The target is DksA C4-type domain-containing protein from Chloroflexota bacterium.

Target sequence, numbered from 1 along the chain: MPQVAPFHSAGEEDKPGQRRMFHSNDACATGSAIPAAERREGNGGYRQCVDCSRQNEIDALRASATGGAR

Starting nanobody, also numbered straight along the chain shown rather than by an antibody scheme: QVQLVESGGGLVQPGGSLRLSCAASGSISRYNARGWYRQAPGKQRELVAHILSSGTILYADSVKGRFTISRDNAKNTVYLQMNSLKPEDTAVYYCNEAQLYTNSGGGGILLYYRSWGQGTQVTVSS

Every structure and every verdict here is computed by a model; none is a laboratory measurement.

The first candidate carries two replacements in the long CDR3 loop, G105Y and I109T. In the starting design, G105 has no side chain to offer and bonds to target N43 through its backbone. I109 bonds to target Q3 through its backbone and lays a greasy side chain against target N56, E57 and A60. With G105Y and I109T, this binder is predicted to grip the target better, and it becomes the incumbent. Both backbone bonds survive, and T109 still rests against N56 and E57 but lets go of A60. In CDR2, binder S53 now bonds to target E57, while Y31 in CDR1 loses its hold there. A smaller, more polar side chain may suit the polar N56 and E57, though the pair cannot be split.

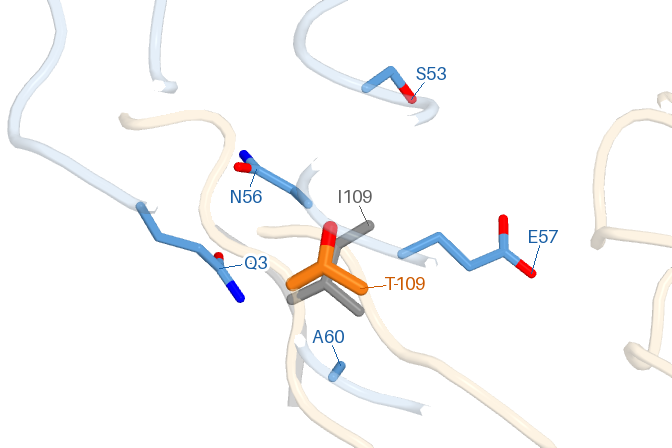
I109T, with the old side chain in gray, the new one in orange and target residues Q3, S53, N56, E57 and A60 in blue. In every panel, a dashed line is a polar contact in that particular model; the text goes by what most predictions agree on, which may be fewer bonds.

The next candidate makes one replacement, G106S, also in CDR3. G106 sits near target V4, P6, F22 and S24, with only glancing contact. Entry — G106S, binder against the target: a predicted improvement on the incumbent, so S106 is carried forward. The serine has the same loose neighbors as the glycine, and no other contact changes. The contacts do not explain the gain; they show only that a small polar side chain fits here.

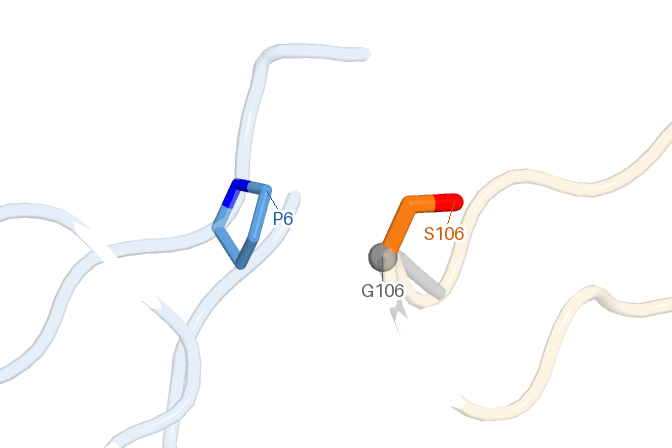
G106S, shown beside target P6.

Now two replacements on separate loops, Y31D in CDR1 and L111V in CDR3. In the incumbent, Y31 has no lasting contact with the target, and L111 only grazes target A60, L61 and S64. Introduce Y31D and L111V and what you get is a predicted decline in binding; the incumbent stays. V111 actually settles more firmly against A60 and L61, but binder S53 loses its bonds to target E57. D31 touches nothing steadily. One possible reason is that it adds negative charge on the side of the binder that faces acidic E57, though the pairing leaves the blame open.

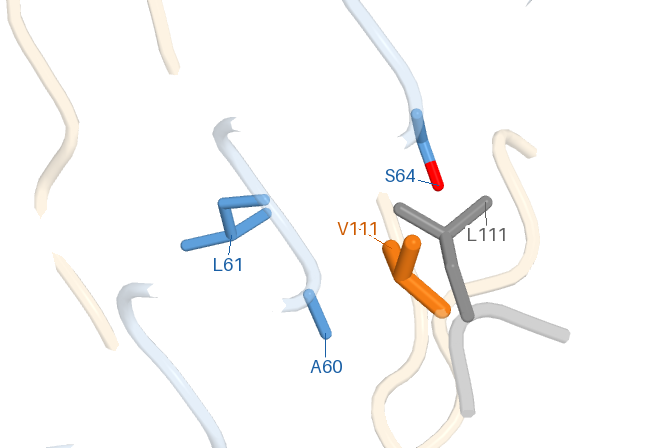
L111V, with target residues A60, L61 and S64.

The following candidate combines L100N and G108H, both in CDR3. L100 lies against target E57 and L61, while G108 passes close to Q3 and N56 without a firm hold. With L100N and G108H, this binder is predicted to grip the target about the same, and the incumbent is kept. N100 trades its greasy contact for a hydrogen bond to E57. H108 reaches target Q3 and V4, and its side chain bonds to the backbone of V4. Meanwhile the backbone of binder G107 loses its bond to target Q48. The new polar contacts perhaps just offset what is lost.

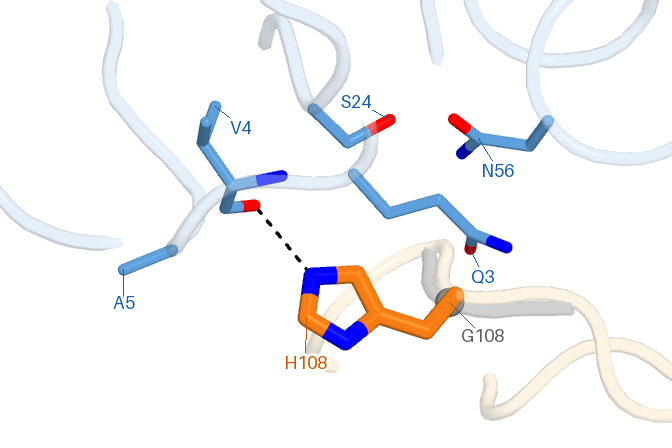
G108H, with target residues Q3, V4, A5, S24 and N56.

Next come neighboring replacements in CDR3, T109I and L110T. T109 holds target Q3 through its backbone and rests on N56 and E57; L110 makes no steady contact. Entry — T109I and L110T, binder against the target: a predicted regression from the incumbent, which stays in place. I109 regains the greasy contact with A60 and keeps N56 and E57, but its backbone bond to Q3 is gone, as is the one from G107 to Q48. The added greasy surface probably does not repay those lost polar links. T110 still touches nothing steadily, and its share of the decline is unknown.

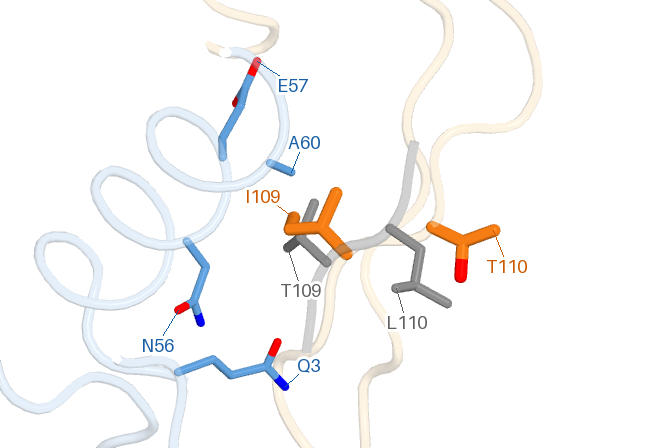
T109I and L110T, with target residues Q3, N56, E57 and A60.

The next candidate joins L52F in CDR2 to L111V in CDR3. L52 lies against target E57 alone, and L111 again only skims A60, L61 and S64. Introduce L52F and L111V and what you get is a predicted improvement in binding, and both replacements join the incumbent. F52 spreads over target E57, I58 and L61, while V111 sits firmly against A60, L61 and S64. Binder S54 picks up a bond to E57 as S53 drops its own. The larger aromatic ring likely covers more of the greasy I58 and L61 surface, but V111 may share the credit.

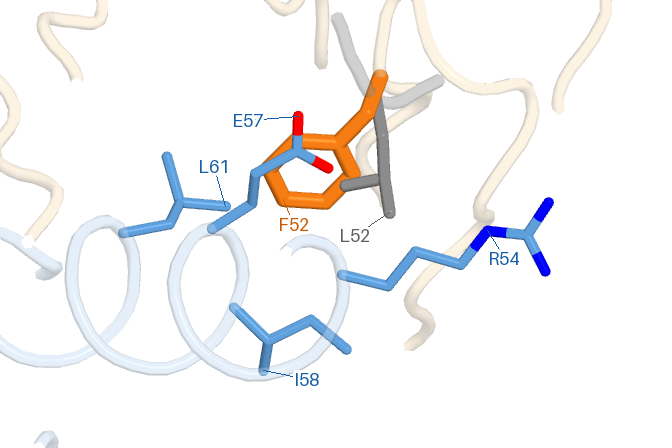
L52F, with target residues R54, E57, I58 and L61.

Two replacements then return earlier residues, F52L in CDR2 and Y105G in CDR3. F52 covers target E57, I58 and L61; Y105 bonds to target N43 through its backbone. With F52L and Y105G, this binder is predicted to grip the target far worse, and the incumbent holds. L52 keeps only L61. G105 still makes its backbone bond, but S54 loses E57, T56 loses I58 and G107 loses Q48. The smaller leucine likely leaves part of the greasy patch uncovered, though losing the tyrosine may matter as well.

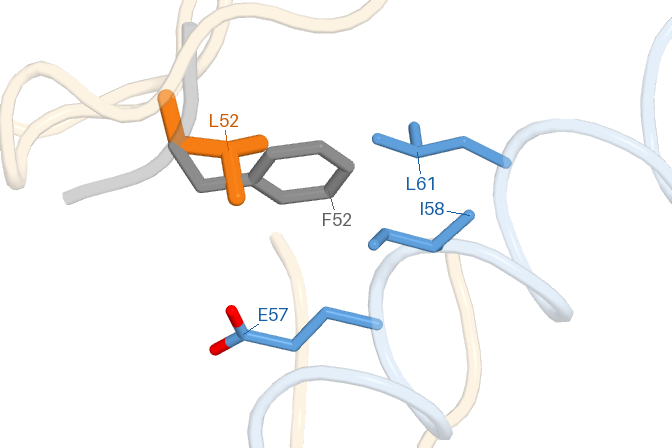
F52L, with target residues E57, I58 and L61.

Another CDR3 pair follows, L100P and G107N. L100 rests against target E57, and G107 bonds to target Q48 and N56 through its backbone. Entry — L100P and G107N, binder against the target: a large predicted regression from the incumbent, which remains. The model cannot place either new residue reliably, so there are no new contacts to interpret. Proline is rigid and asparagine adds bulk where glycine has none; either could disturb the loop.

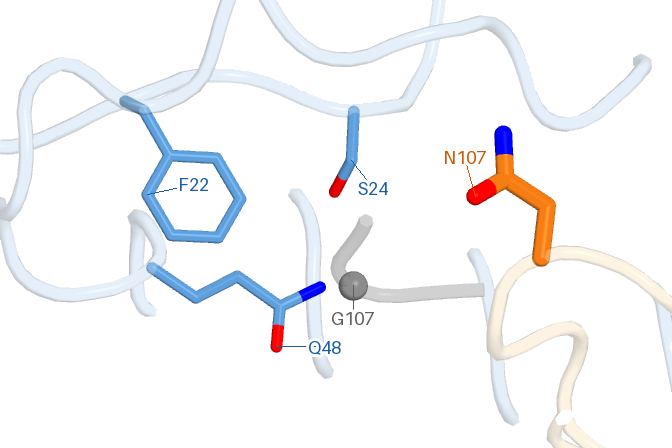
G107N laid onto the earlier design's pose, with target residues F22, S24 and Q48.

This candidate makes a single replacement, L110T in CDR3. In the incumbent, L110 comes near target A60 with little real contact. Introduce L110T and what you get is a large predicted decline in binding, so L110 stays. T110 has the same slight contact with A60, yet the surroundings shift: G107 loses its bond to target Q48, and R114 loses its bonds to S64 and the backbone of L61. Y113 gains contacts with L61 and S64 that evidently do not compensate. The direct contacts at 110 do not explain the size of the drop; perhaps the loop needs a greasy side chain here.

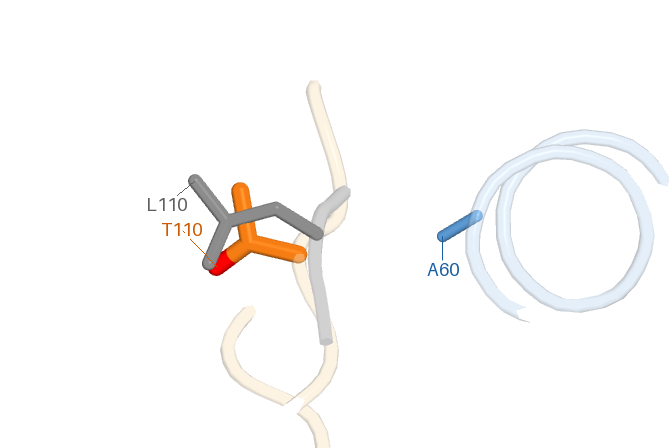
L110T, beside target A60.

The next pair is L58I in CDR2 with S106E in CDR3. Binder L58 lies against target I58, and S106 hovers near target V4, P6, F22 and S24. With L58I and S106E, this binder is predicted to grip the target far worse, and the incumbent is unchanged. Binder I58 still meets target I58, and E106 has only faint contact with P6, F22 and N43. The visible losses are nearby: F52 and T56 let go of target I58, and S54 loses E57. Isoleucine's different shape may unsettle CDR2, but the charged E106 arrives at the same time.

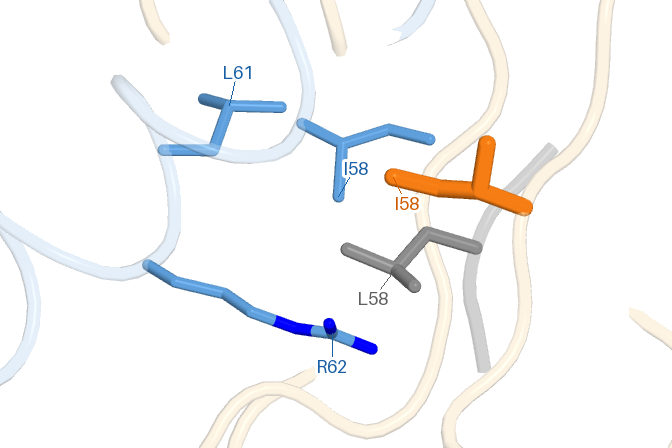
L58I, with target residues I58, L61 and R62.

Two arginines come next in CDR3, Y105R and G107R. Y105 bonds to target N43, and G107 to Q48 and N56, all through the binder's backbone. Entry — Y105R and G107R, binder against the target: a large predicted regression from the incumbent, which is retained. Neither arginine can be placed with confidence, so the loss cannot be traced to particular contacts. Long, charged side chains may simply be too bulky for this stretch, above all where glycine had none.

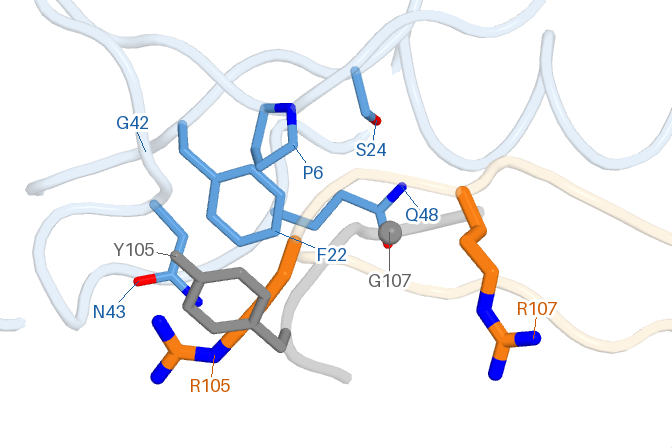
G107R and Y105R laid onto the earlier design's pose, with target residues P6, F22, S24, G42, N43 and Q48.

Polar side chains then replace two greasy ones, L58D in CDR2 and V111N in CDR3. Binder L58 rests on target I58, while V111 lies against A60, L61 and S64. Introduce L58D and V111N and what you get is no predicted shift in binding, so the incumbent stands. D58 keeps touching target I58 and forms a salt bridge with target R62. N111 keeps L61 and bonds to S64, but gives up A60. The attraction between opposite charges at R62 plausibly offsets the lost greasy contact.

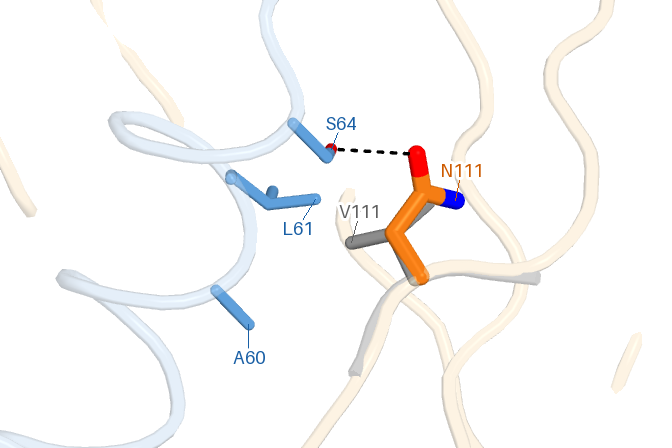
V111N, with target residues A60, L61 and S64.

The next candidate pairs L58I with S106L. The starting contacts are as before: L58 on target I58, and S106 loosely near V4, P6, F22 and S24. With L58I and S106L, this binder is predicted to grip the target far worse, and neither replacement is kept. Binder I58 now touches target R54 as well as I58, and L106 stays only loosely near V4, P6 and S24. F52 and T56 again lose target I58, and S54 again loses E57. Since L58I accompanies these same losses with two different partners, it is a reasonable suspect, though it is never tested alone.

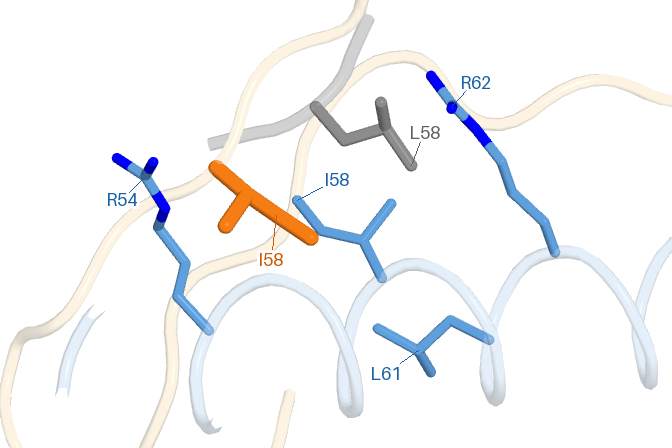
L58I, with target residues R54, I58, L61 and R62.

A single replacement follows near the end of CDR3, R114Y. The side chain of R114 bonds to target S64 and to the backbone of L61. Entry — R114Y, binder against the target: no predicted change from the incumbent, which keeps its arginine. Y114 still bonds to S64, loses the link to L61, and lies against S64 and G67. Y31 regains its contact with target E57, while L100 loses its own. Tyrosine is both polar and aromatic, which may let it replace a bond with surface contact.

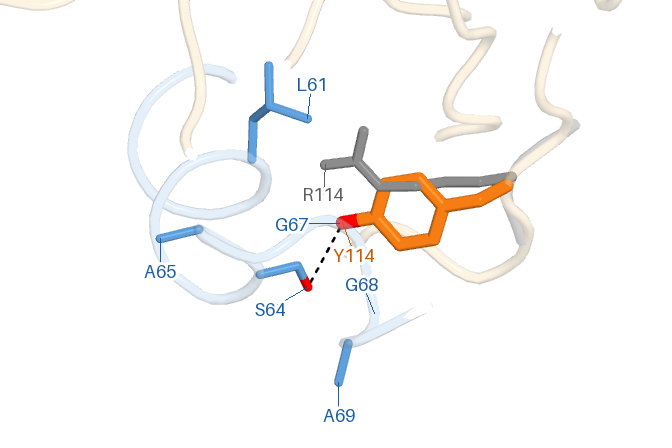
R114Y, with target residues L61, S64, A65, G67, G68 and A69.

Two tyrosines enter CDR3 together, S106Y and T109Y. S106 has only loose neighbors, while T109 bonds to target Q3 through its backbone and rests on N56 and A60. Introduce S106Y and T109Y and what you get is a predicted decline in binding; the incumbent continues. Y106 gains a firm contact with target P6. Y109 keeps the Q3 bond, adds one to target S53 and touches N56 and E57, but loses A60, and V111 loses L61. The bulk of the tyrosines may cost more greasy contact around A60 and L61 than their new contacts return.

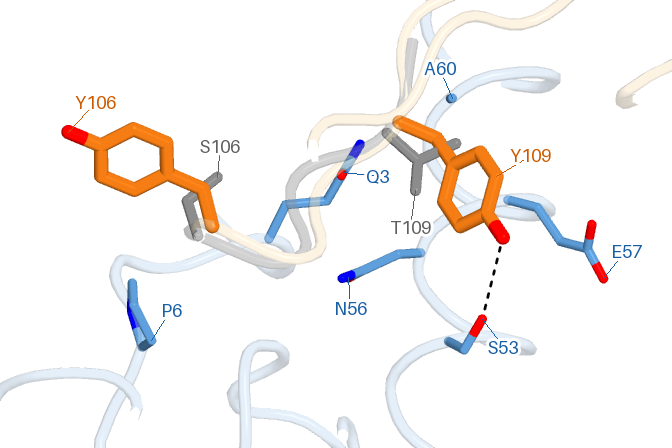
T109Y and S106Y, with target residues Q3, P6, S53, N56, E57 and A60.

The next candidate joins F52A in CDR2 to L100H in CDR3. F52 covers target E57, I58 and L61, and L100 lies against E57. With F52A and L100H, this binder is predicted to grip the target far worse, so the incumbent remains. A52 has no steady contact at all, and T56 also leaves target I58. H100 keeps touching E57 and adds a hydrogen bond to it. That bond evidently does not make up for the rest, and the missing aromatic bulk at 52 is the likelier cause.

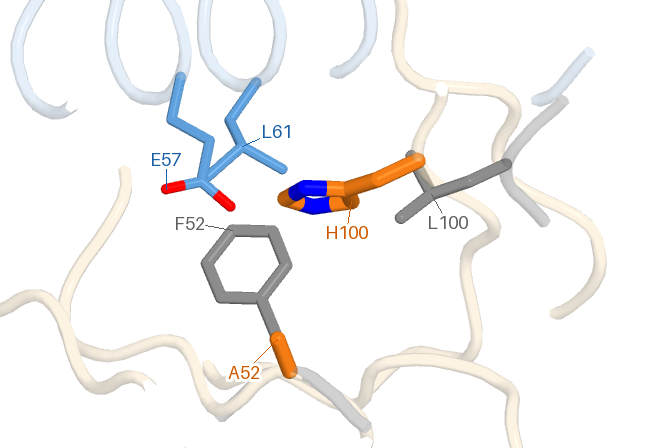
F52A and L100H, with the old binder laid onto the new pose and target residues E57 and L61.

Two CDR2 replacements come next, F52Y and L58N. F52 spans target E57, I58 and L61, and binder L58 rests on target I58. Entry — F52Y and L58N, binder against the target: a predicted regression from the incumbent, which is kept. Y52 holds E57 and L61 but not I58. N58 still touches target I58, yet S54 loses E57, T56 loses I58 and T109 loses A60. Both replacements add polarity beside greasy I58, which may weaken the fit there; which one matters more is unclear.

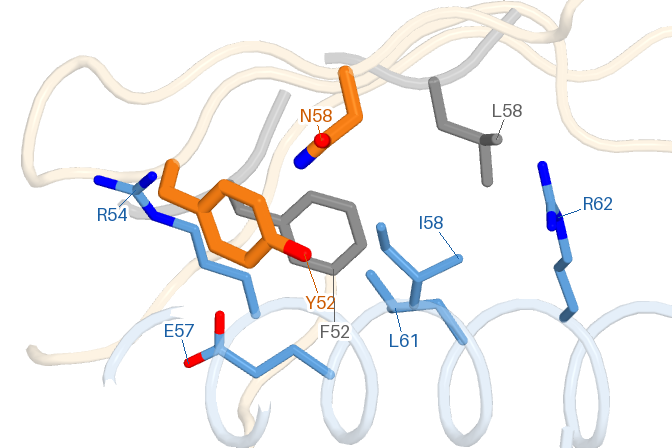
F52Y and L58N, with target residues R54, E57, I58, L61 and R62.

The next pair is H50N in CDR2 with S106Y in CDR3. H50 lies against target L61, and S106 has its usual faint contacts. Introduce H50N and S106Y and what you get is a large predicted decline in binding, and the incumbent is untouched. N50 still reaches L61, and Y106 again settles on P6. T56 gains a bond to target E57, but L100 loses E57 and G107 loses its backbone bond to Q48. Asparagine is smaller than histidine and not aromatic, so it may cover L61 less well, but the contacts do not settle which replacement does the harm.

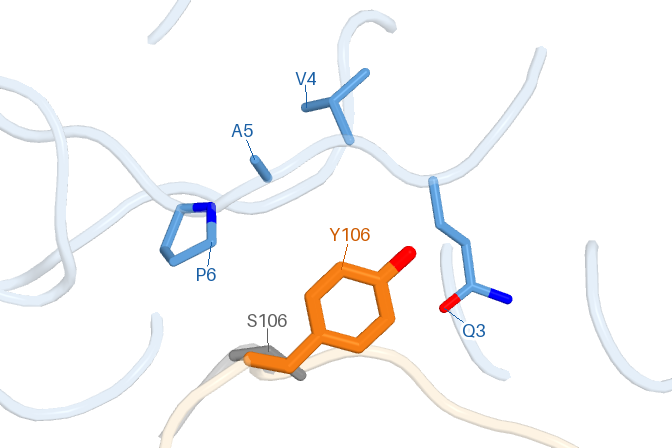
S106Y, with target residues Q3, V4, A5 and P6.

Another candidate combines F52H in CDR2 with Y105M in CDR3. F52 covers target E57, I58 and L61, and Y105 holds N43 through its backbone. With F52H and Y105M, this binder is predicted to grip the target worse, and the incumbent stays. H52 touches only E57. M105 keeps the backbone bond to N43, but S54 loses E57, T56 loses I58 and T109 loses A60. Histidine is aromatic but more polar than phenylalanine, which may suit the greasy I58 and L61 less.

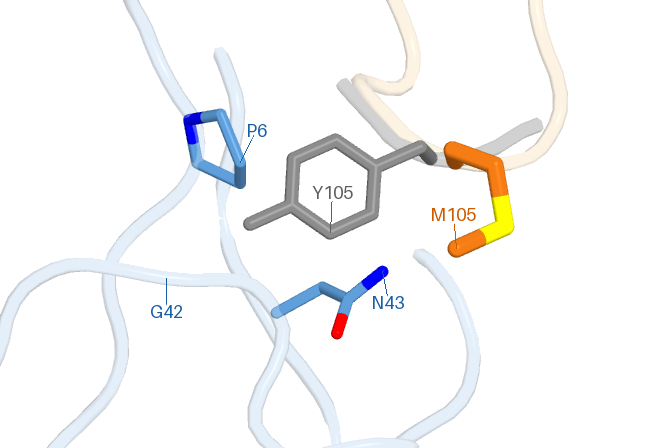
Y105M, with target residues P6, G42 and N43.

That was the last candidate. The overall best is the design that gained L52F and L111V on top of G105Y, I109T and G106S, and it is predicted to bind far better than the starting nanobody.

Final design: QVQLVESGGGLVQPGGSLRLSCAASGSISRYNARGWYRQAPGKQRELVAHIFSSGTILYADSVKGRFTISRDNAKNTVYLQMNSLKPEDTAVYYCNEAQLYTNSYSGGTLVYYRSWGQGTQVTVSS

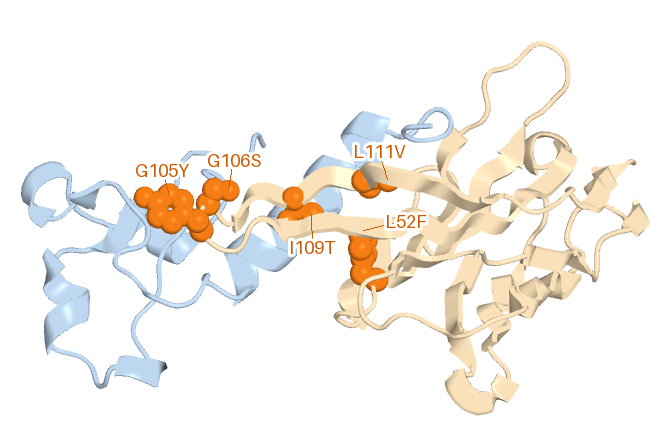
The whole final complex, with the target in pale blue, the binder in pale orange, and the side chains that differ from the start as orange spheres.

What this target wants, as far as the predictions go, is a greasy CDR2 surface over I58 and L61, bordered by polar links. Position 52 carries much of that surface, and the predictions favor phenylalanine: leucine, alanine, tyrosine and histidine all fall short there, though always alongside a second replacement. At 58, leucine serves well and aspartate is tolerated in company, probably because of target R62; isoleucine and asparagine appear only in candidates that decline.

In CDR3, position 109 favors threonine, small and partly polar, over isoleucine or tyrosine, again with partners involved. Valine at 111 does well beside F52 and meets A60, L61 and S64, but its own share is unproven. Leucine at 110 is better supported, since its replacement by threonine is tested alone and costs a great deal. Serine at 106 also wins alone over glycine, while glutamate, leucine and tyrosine there appear only in losing pairs, so extra bulk or charge looks unhelpful.

Position 107 is best left as glycine, whose backbone reaches Q48 and N56; asparagine and arginine both accompany a collapse of the predicted pose. Tyrosine at 105 is favored, though its backbone bond to N43 survives glycine and methionine too. At 100, an added bond to E57 brings no predicted gain, and proline is a risk. Position 114 accepts arginine or tyrosine, both of which can bond to S64. Finally, be wary of acidic side chains facing E57, a caution that rests on a single paired candidate, and do not count a new contact as a gain until its effect on neighboring contacts is clear.